# Designing a minibinder against a GIN domain-containing protein

The target was a GIN domain-containing protein from Pseudanabaena, and the sequence used may represent just one of its domains.

Target sequence: MTTFSTISFKSVGKLKIQQTGKESLTIIADENILPILQSQISDQILYISNENNSSINPSKPIEFIVEVKNLENLETKAVGSIEVKDIQGKRLSISLDGVGNVAIAGNVDVLDLDLSGVGSFNGEELKARQATVRNKGVGSALVNVSEQLDASVSGIGSIEYIGSPQVSKSVKGLGEIKKRI

The binding site ran across several strands and their adjoining loops. Much of it consisted of glycines and aliphatic residues, including Val12, Val79, Val99, Val118, Val138 and Ile156, with charged residues such as Lys14, Glu63, Lys77 and Asp97 alongside.

The starting binder had 69 residues: MKKLGKMILEIGGKPVTVIEYKNFYRIELEDDGDLISFNLNPIQFDAFLKYVKKNYPDSKLLSYERYPQ

The two are predicted to dock like this:
């Protein structure tokens, strides 16, 4: 039985997600910070956020460790890093905002990636058969695609890809879309 | 590579270090003991600052330092 397959993360610190076949959330933070952090499950979405969307300045890093049975959607607005490991699934939809770096590893049939923030997305170890990638932000995205890539840049970022997919490109900005050599 | 300046911003409550070089800026932040970083050319850096002002209006400059030439 799965209680969530979507994660909505709006906070600060390091988010680690791993597909393990279990569902859990562990938050490691200073004891004065823990009461400000909120989490709840509603309509199969795990929400993680700050109380009243307030800024926080912890004396130590905040770490969020999430185990999932499967992950279908990841929506973030965060300052820090996001690591996702061992994804195996049919579809994965990712919407990234905020400032920092994201790395995702696994295998999916279809990847939908929407980038609006600043930083880098490293999908070198995320093998997708088909992908749609929209970079509306600042920074770079690296994706690993085998059959079909629909890629667009409407910001000042870039999209690089590994593999030899059929590629459909659209550039409405100062960025580029190119194969990694 | 010669550092020209260093700025520390608070973005979303987190210190973010900006190191200025001649042709690019390096953005660094510590996350759970790991240093994460990426580089921005000047056009991307201007866009980064506009993004921060729009999306993190409580952001602020914590320190700023120019290095001697």
């Amino acid at each position: 039985m799965t209680t969530f397959s979507t994660i909505s993360f709006k906070s600060v610190g390091k988010l680690k997600i791993q597909q393990t076949g279990k569902e859990s959330l562990t938050i490691i933070a200073d004891e004065n910070i823990l009461p400000i952090l909120q989490s709840q499950i509603s309509d199969q979405i795990l929400y993680i956020s700050n109380e009243n969307n307030s800024s926080i300045n912890p004396s130590k890093p905040i770490e969020f460790i999430v185990e999932v049975k499967n992950l279908e959607n990841l929506e973030t607005k965060a300052v820090g890093s996001i690591e996702v490991k061992d994804i195996q699934g049919k579809r994965l939809s990712i919407s990234l905002d905020g400032v920092g770096n994201v790395a995702i590893a696994g295998n999916v049939d279809v990847l939908d990636l929407d980038l609006s923030g600043v930083g880098s997305f490293n999908g070198e170890e995320l093998k997708a058969r088909q992908a749609t990638v929209r970079n509306k932000g600042v920074g770079s995205a690296l994706v690993n695609v085998s059959e079909q890539l629909d890629a667009s840049v409407s910001g000042i970022g870039s999209i690089e890809y590994i593999g030899s997919p059929q590629v459909s490109k659209s550039v409405k900005g100062l960025g580029e879309i190119k194969k990694r050599i | 590579m010669k550092k020209l300046g260093k700025m520390i911003l608070e973005i979303g409550g987190k210190p973010v270090t900006v190191i200025e070089y001649k042709n690019f800026y390096r953005i660094e932040l510590e996350d759970d003991g790991d240093l994460i970083s990426f580089n921005l050319n000047p056009i991307q850096f201007d866009a980064f600052l506009k993004y921060v002002k729009k999306n993190y209006p409580d952001s602020k400059l914590l320190s700023y330092e120019r290095y001697p030439q």

Its strands lay against the target around Val12, Ser81 and Gly100, while its helix reached from Asp97 to Ile156. Each new design was made from the best so far, called the working design, and compared with it. Every structure and binding outcome described here was computed, not measured.

## 1. Glu10→Asp, Lys14→Val, Asp31→Ser and Ile36→Val

With these four mutations, the binder was predicted to bind more tightly. Its Val14 covered the target's Val12 and Val79, as lysine had, but brought no charge to that nonpolar patch. Ser31 kept the hydrogen bonds to target Ser81 while giving up aspartate's contacts with target Lys14. The smaller Val36 touched target Gly100 and Asn101, where isoleucine had touched Gly80, Ser81 and Asn101. Asp10 grazed target Asn57, whereas glutamate had made no lasting contact.

No single mutation could be credited, and all four entered the working design.

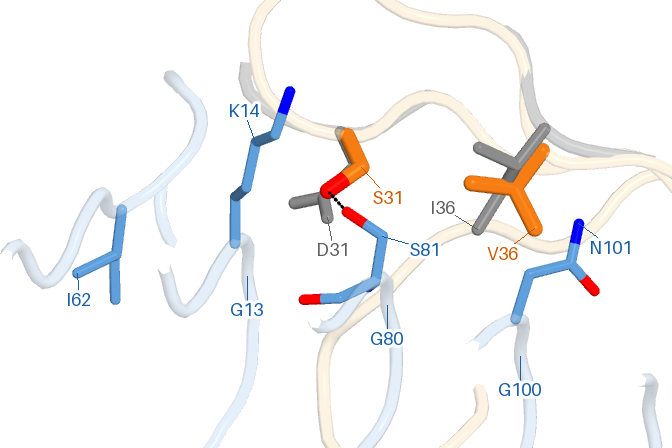
Asp31→Ser and Ile36→Val near target Lys14, Ser81, Gly100 and Asn101, with old side chains in gray, new ones in orange and target residues in blue. Dashes in these pictures mark polar contacts in a single prediction; the text goes by what most predictions agree on, which may be fewer bonds.

## 2. Lys6→Glu, Asp10→Glu, Tyr51→Phe and Glu65→Lys

This design was predicted to bind far more weakly, and it could not be placed reliably on the target. Binder positions 6 and 65 had been clear of the interface, and Glu10 merely restored the starting residue. Tyr51, however, had hydrogen-bonded to target Asp97 and the Gly98 backbone while lying against Val99, Gly117 and Val118. Phenylalanine keeps the ring but lacks the hydroxyl, making it a plausible though unproven cause. None of the mutations was kept.

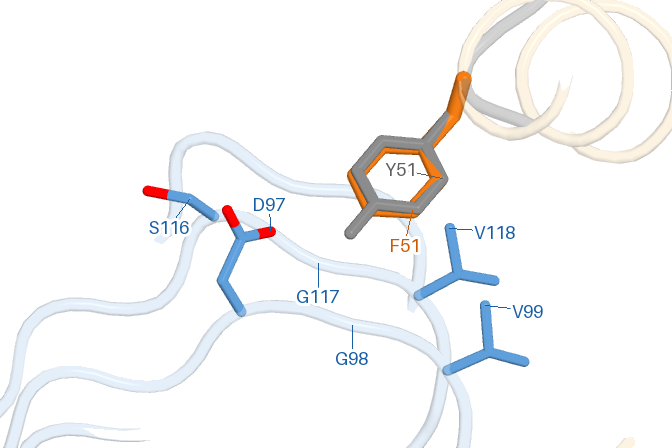
Tyr51→Phe, with the variant laid onto the earlier pose, beside target Asp97, Gly98, Val99 and Val118.

## 3. Glu20→Gln

Predicted binding was essentially unchanged. Neither side chain at this position on the binder's second strand engaged the target, so removing the charge probably mattered little. The working design kept Glu20.

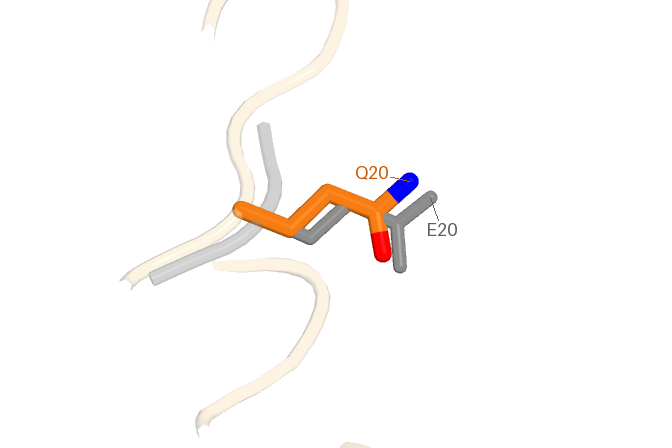
Glu20→Gln, with no target residue close enough to be drawn.

## 4. Asp58→Leu

The leucine variant was predicted to bind about as tightly as the working design. In a binder loop, Asp58 had only brushed target Ser55, and leucine found no stable partner. Elsewhere, the salt bridge from binder Asp34 to target Lys14 disappeared without an evident net cost. Asp58 stayed.

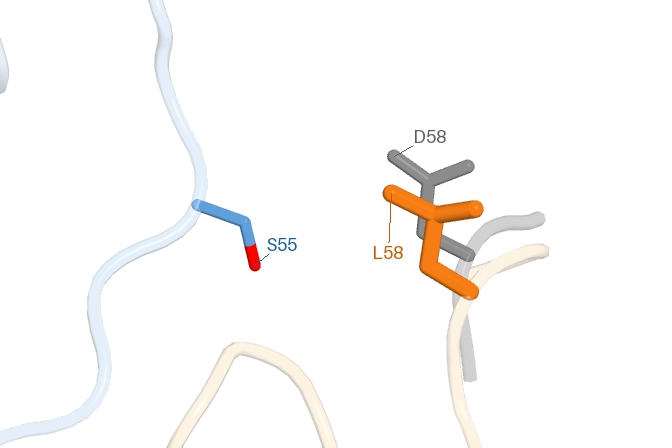
Asp58→Leu near target Ser55.

## 5. Asn39→Asp

Adding this negative charge made no appreciable difference to predicted binding. Position 39, on the binder's fourth strand, had no persistent target contact with either residue. The Asp34 salt bridge was lost again, as was the contact between binder Leu29 and target Gly80, suggesting that neither was decisive. The mutation was not carried forward.

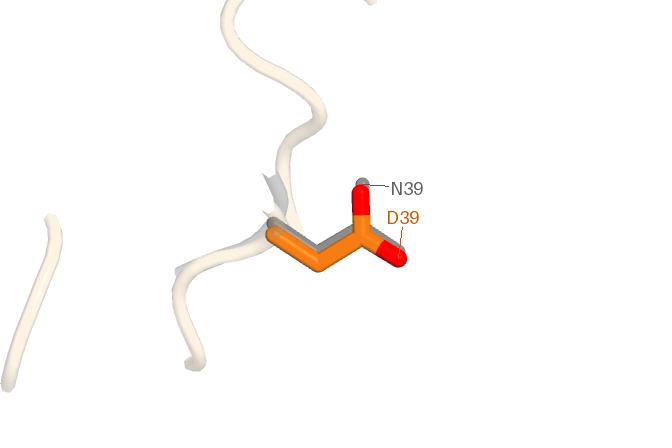
Asn39→Asp, with no target residue within drawing range.

## 6. Gly13→Met, Val14→Ile, Ala47→Phe and Tyr56→His

Much weaker binding was predicted for this combination, which yielded no trustworthy bound arrangement. Binder Gly13 had sat lightly against the target loop from Ile56 to Pro58, and Ala47 had skimmed target Val138 and Ile156. Large side chains at such close approaches may have caused crowding. Isoleucine also added bulk facing target Val12 and Val79, while histidine replaced the tyrosine ring that had covered Val79 and Gly98. These effects could not be separated, and all four mutations were discarded.

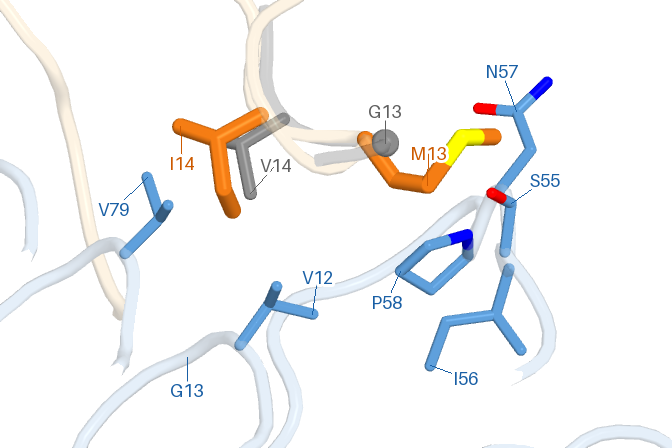
Gly13→Met and Val14→Ile beside target Val12, Ile56, Asn57, Pro58 and Val79.

## 7. Asp10→Leu, Asp34→Tyr, Gln44→Arg and Tyr56→Thr

Here the binder was predicted to bind far more weakly, and its position on the target was uncertain. Binder Gln44 had rested against target Val138 and Ile156 and hydrogen-bonded to the Ile156 backbone, a setting that may not suit a longer, charged arginine. Threonine removed the aromatic ring facing target Val79 and Gly98. Tyr34 could not preserve the salt bridge to target Lys14, and Leu10 replaced a residue only marginally in contact with Asn57. Blame could not be assigned to any one mutation, and the working design stood.

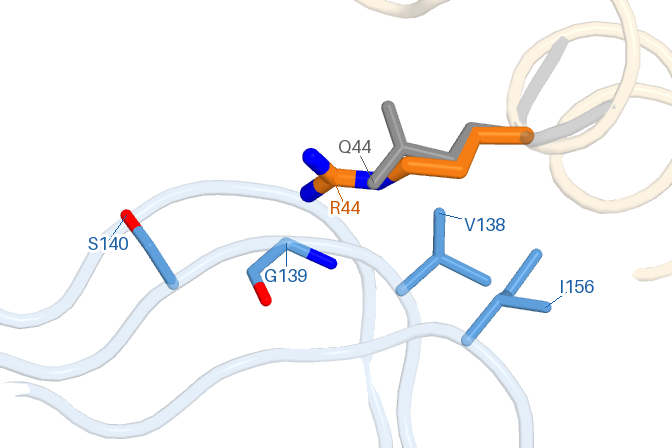
Gln44→Arg, with the variant superimposed on the earlier pose, near target Val138, Gly139 and Ile156.

## 8. Gln44→Phe

Phenylalanine at this helix position gave a design predicted to bind more weakly. The ring still met target Val138 and Ile156, but the hydrogen bond to the Ile156 backbone was gone. A new contact between binder Asn55 and target Lys77 did not make up the difference. Even among nonpolar side chains, a target's backbone can need a polar partner, which probably explained the advantage of glutamine. Gln44 was retained.

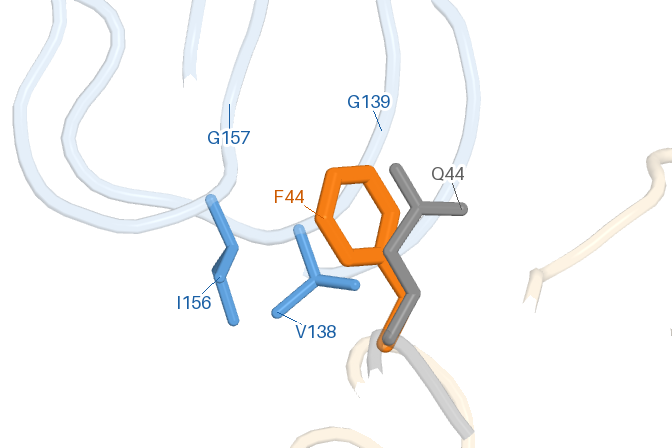
Gln44→Phe beside target Val138, Gly139, Ile156 and Gly157.

## 9. Asn55→Glu

The prediction showed neither tighter nor weaker binding. Asn55, on the binder's helix, had hydrogen-bonded to target Lys77. Glutamate formed a salt bridge with that lysine but also came near the negative charge of target Asp97, so attraction and repulsion may have cancelled. Asn55 remained.

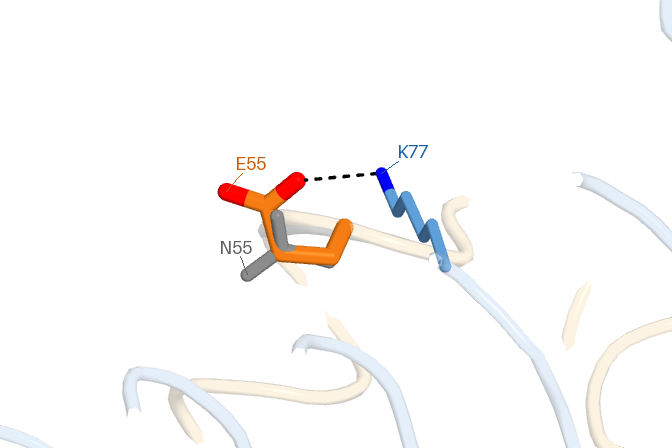
Asn55→Glu next to target Lys77.

## 10. Asp10→Ser

This mutation on the binder's first strand was predicted to tighten binding. Aspartate had made glancing contact with target Asn57, whereas serine had no regular partner. Binder Asp32 also stopped resting against target Lys14. The contacts did not explain the gain, but Ser10 joined the working design.

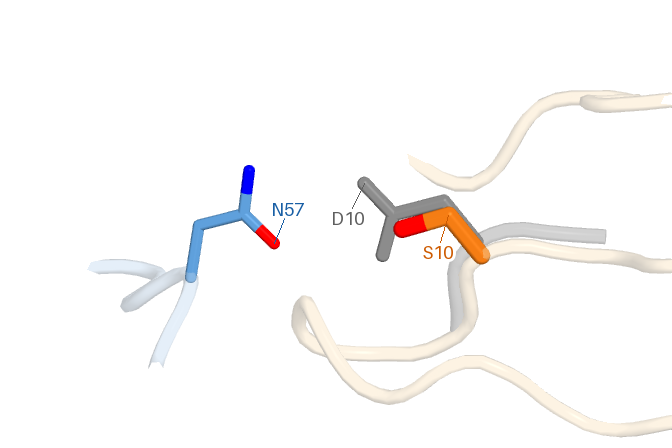
Asp10→Ser near target Asn57.

## 11. Ile43→Leu

Swapping these isomers left predicted binding about level. Binder Ile43 had leaned on target Ile156, while leucine made lighter contact with Ile156 and Leu174. This nonpolar end of the site apparently tolerated either shape, and Ile43 was kept.

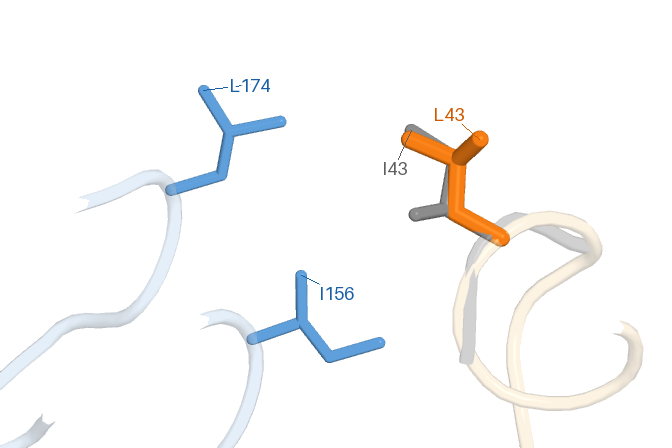
Ile43→Leu facing target Ile156 and Leu174.

## 12. Asp32→Pro

With proline in this loop, the binder was predicted to bind more tightly. Aspartate had formed a salt bridge with target Lys16 but lay close to the like charge of Glu63. Proline nestled against target Lys14, Pro61 and Glu63, and its backbone accepted a hydrogen bond from Lys14. Elsewhere, binder Val36 and Tyr56 picked up contacts with target Gly100 and Lys77, respectively, while Asn55 lost its hydrogen bond to Lys77.

Relief of charge repulsion, a closer fit and a stiffer loop may all have contributed. Pro32 was carried forward.

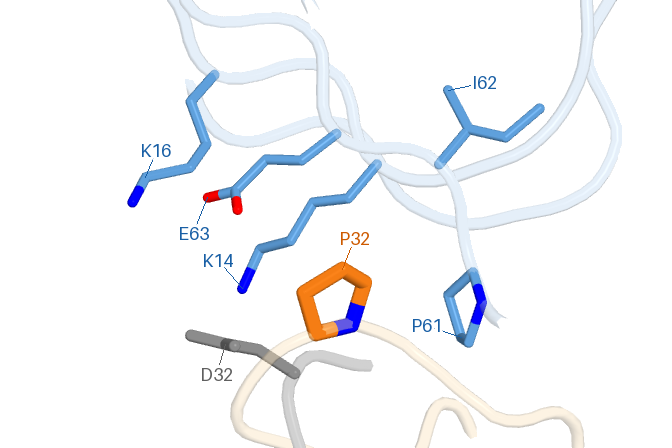
Asp32→Pro among target Lys14, Lys16, Pro61 and Glu63.

## 13. Val14→Ile

Tested alone, this mutation was predicted to weaken binding. Isoleucine touched the same target residues as valine, Val12 and Val79, and binder Leu29 gained a contact with Val79. However, binder Pro32 lost its hydrogen bond to target Lys14 and its contact with Glu63, and Tyr56 parted from target Lys77. One extra carbon may have shifted the binder enough to loosen other parts of the interface. The working design kept Val14.

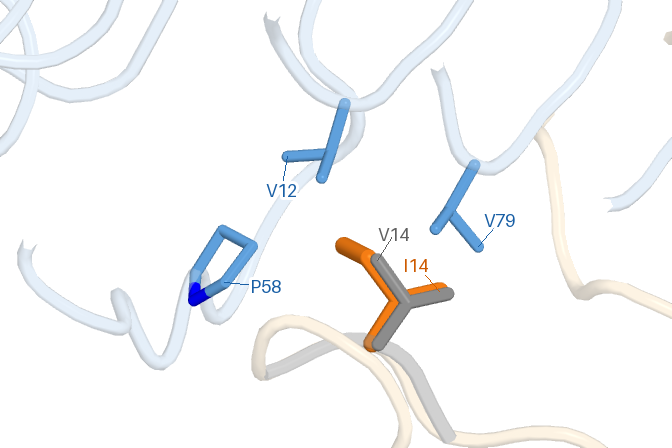
Val14→Ile beside target Val12, Pro58 and Val79.

## 14. Pro32→Glu

The resulting design was predicted to bind far more weakly. Glutamate restored the salt bridge to target Lys16 but pressed a negative charge against Glu63, and proline's contacts with Lys14 and Pro61 vanished. The binder's Val36 and Tyr56 contacts gained in design 12 were lost too, although Asn55 recovered its hydrogen bond. Both acidic residues had now fared worse than proline, suggesting that the salt bridge could not offset the repulsion and poorer fit. Pro32 stayed.

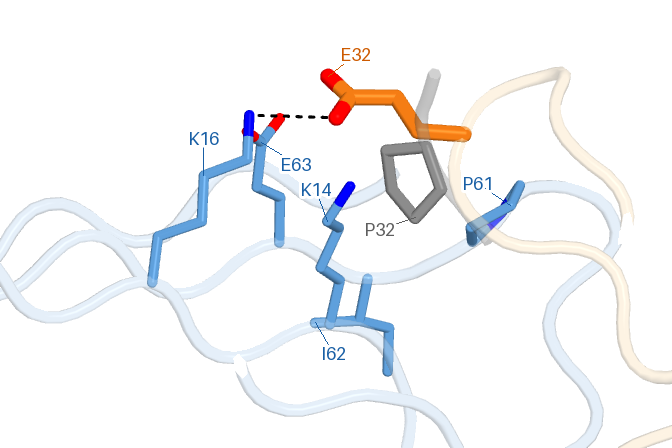
Pro32→Glu among target Lys14, Lys16, Pro61 and Glu63.

## 15. Asp58→Glu

Binding was predicted to remain much the same. The longer side chain reached target Ser55 and hydrogen-bonded to it, where aspartate had only brushed it. Since leucine had also made little difference, this binder position probably contributed little. The mutation was not adopted.

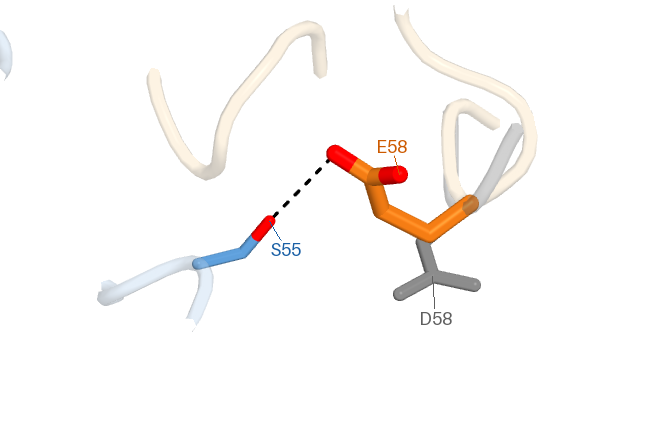
Asp58→Glu next to target Ser55.

## What this target wants from a binder

Design 12 was the best overall. It differed from the start by Glu10→Ser, Lys14→Val, Asp31→Ser, Asp32→Pro and Ile36→Val, and it was predicted to bind far more tightly, with a confidently modelled interface.

Final sequence: MKKLGKMILSIGGVPVTVIEYKNFYRIELESPGDLVSFNLNPIQFDAFLKYVKKNYPDSKLLSYERYPQ

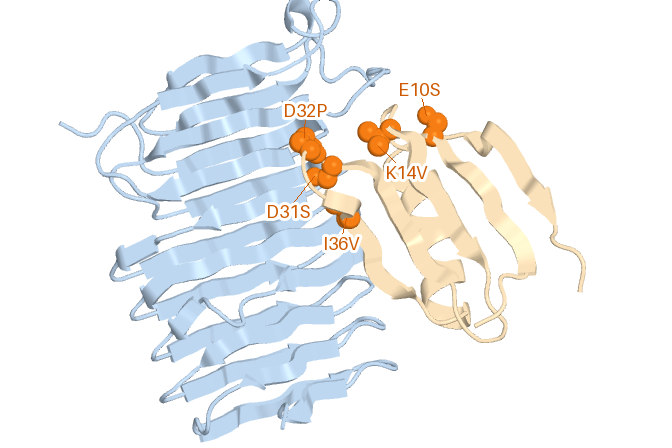
The whole final complex, with the target in pale blue, the binder in pale orange and side chains that differ from the start as orange spheres.

The predictions favored compact side chains on the binder's strands and the loop at position 32. Valine at 14 suited target Val12 and Val79 better than isoleucine, and proline at 32 fitted against Lys14, Pro61 and Glu63 better than either acid. Binder Ser31 hydrogen-bonded to target Ser81, and Val36 covered Gly100 and Asn101, though neither mutation was tested alone. Serine was preferred to aspartate at 10 for unclear reasons.

Aromatic rings covered the target's glycine- and valine-rich stretches: binder Phe38 and Phe48, which were never varied, and Tyr51 and Tyr56, which were replaced only within combinations predicted to bind far more weakly. Tyr51 also supplied hydrogen bonds to target Asp97 and Gly98. Near target Ile156, the predictions accepted either isoleucine or leucine at binder position 43 and favored glutamine, with its hydrogen bond to the backbone, at 44.

The predictions argued against an acid beside target Glu63, extra bulk at binder position 14, phenylalanine at 44 and, less certainly, large side chains at 13 and 47. The mutations tried at 20, 39, 55 and 58 offered no predicted gain, even when they created a salt bridge or hydrogen bond.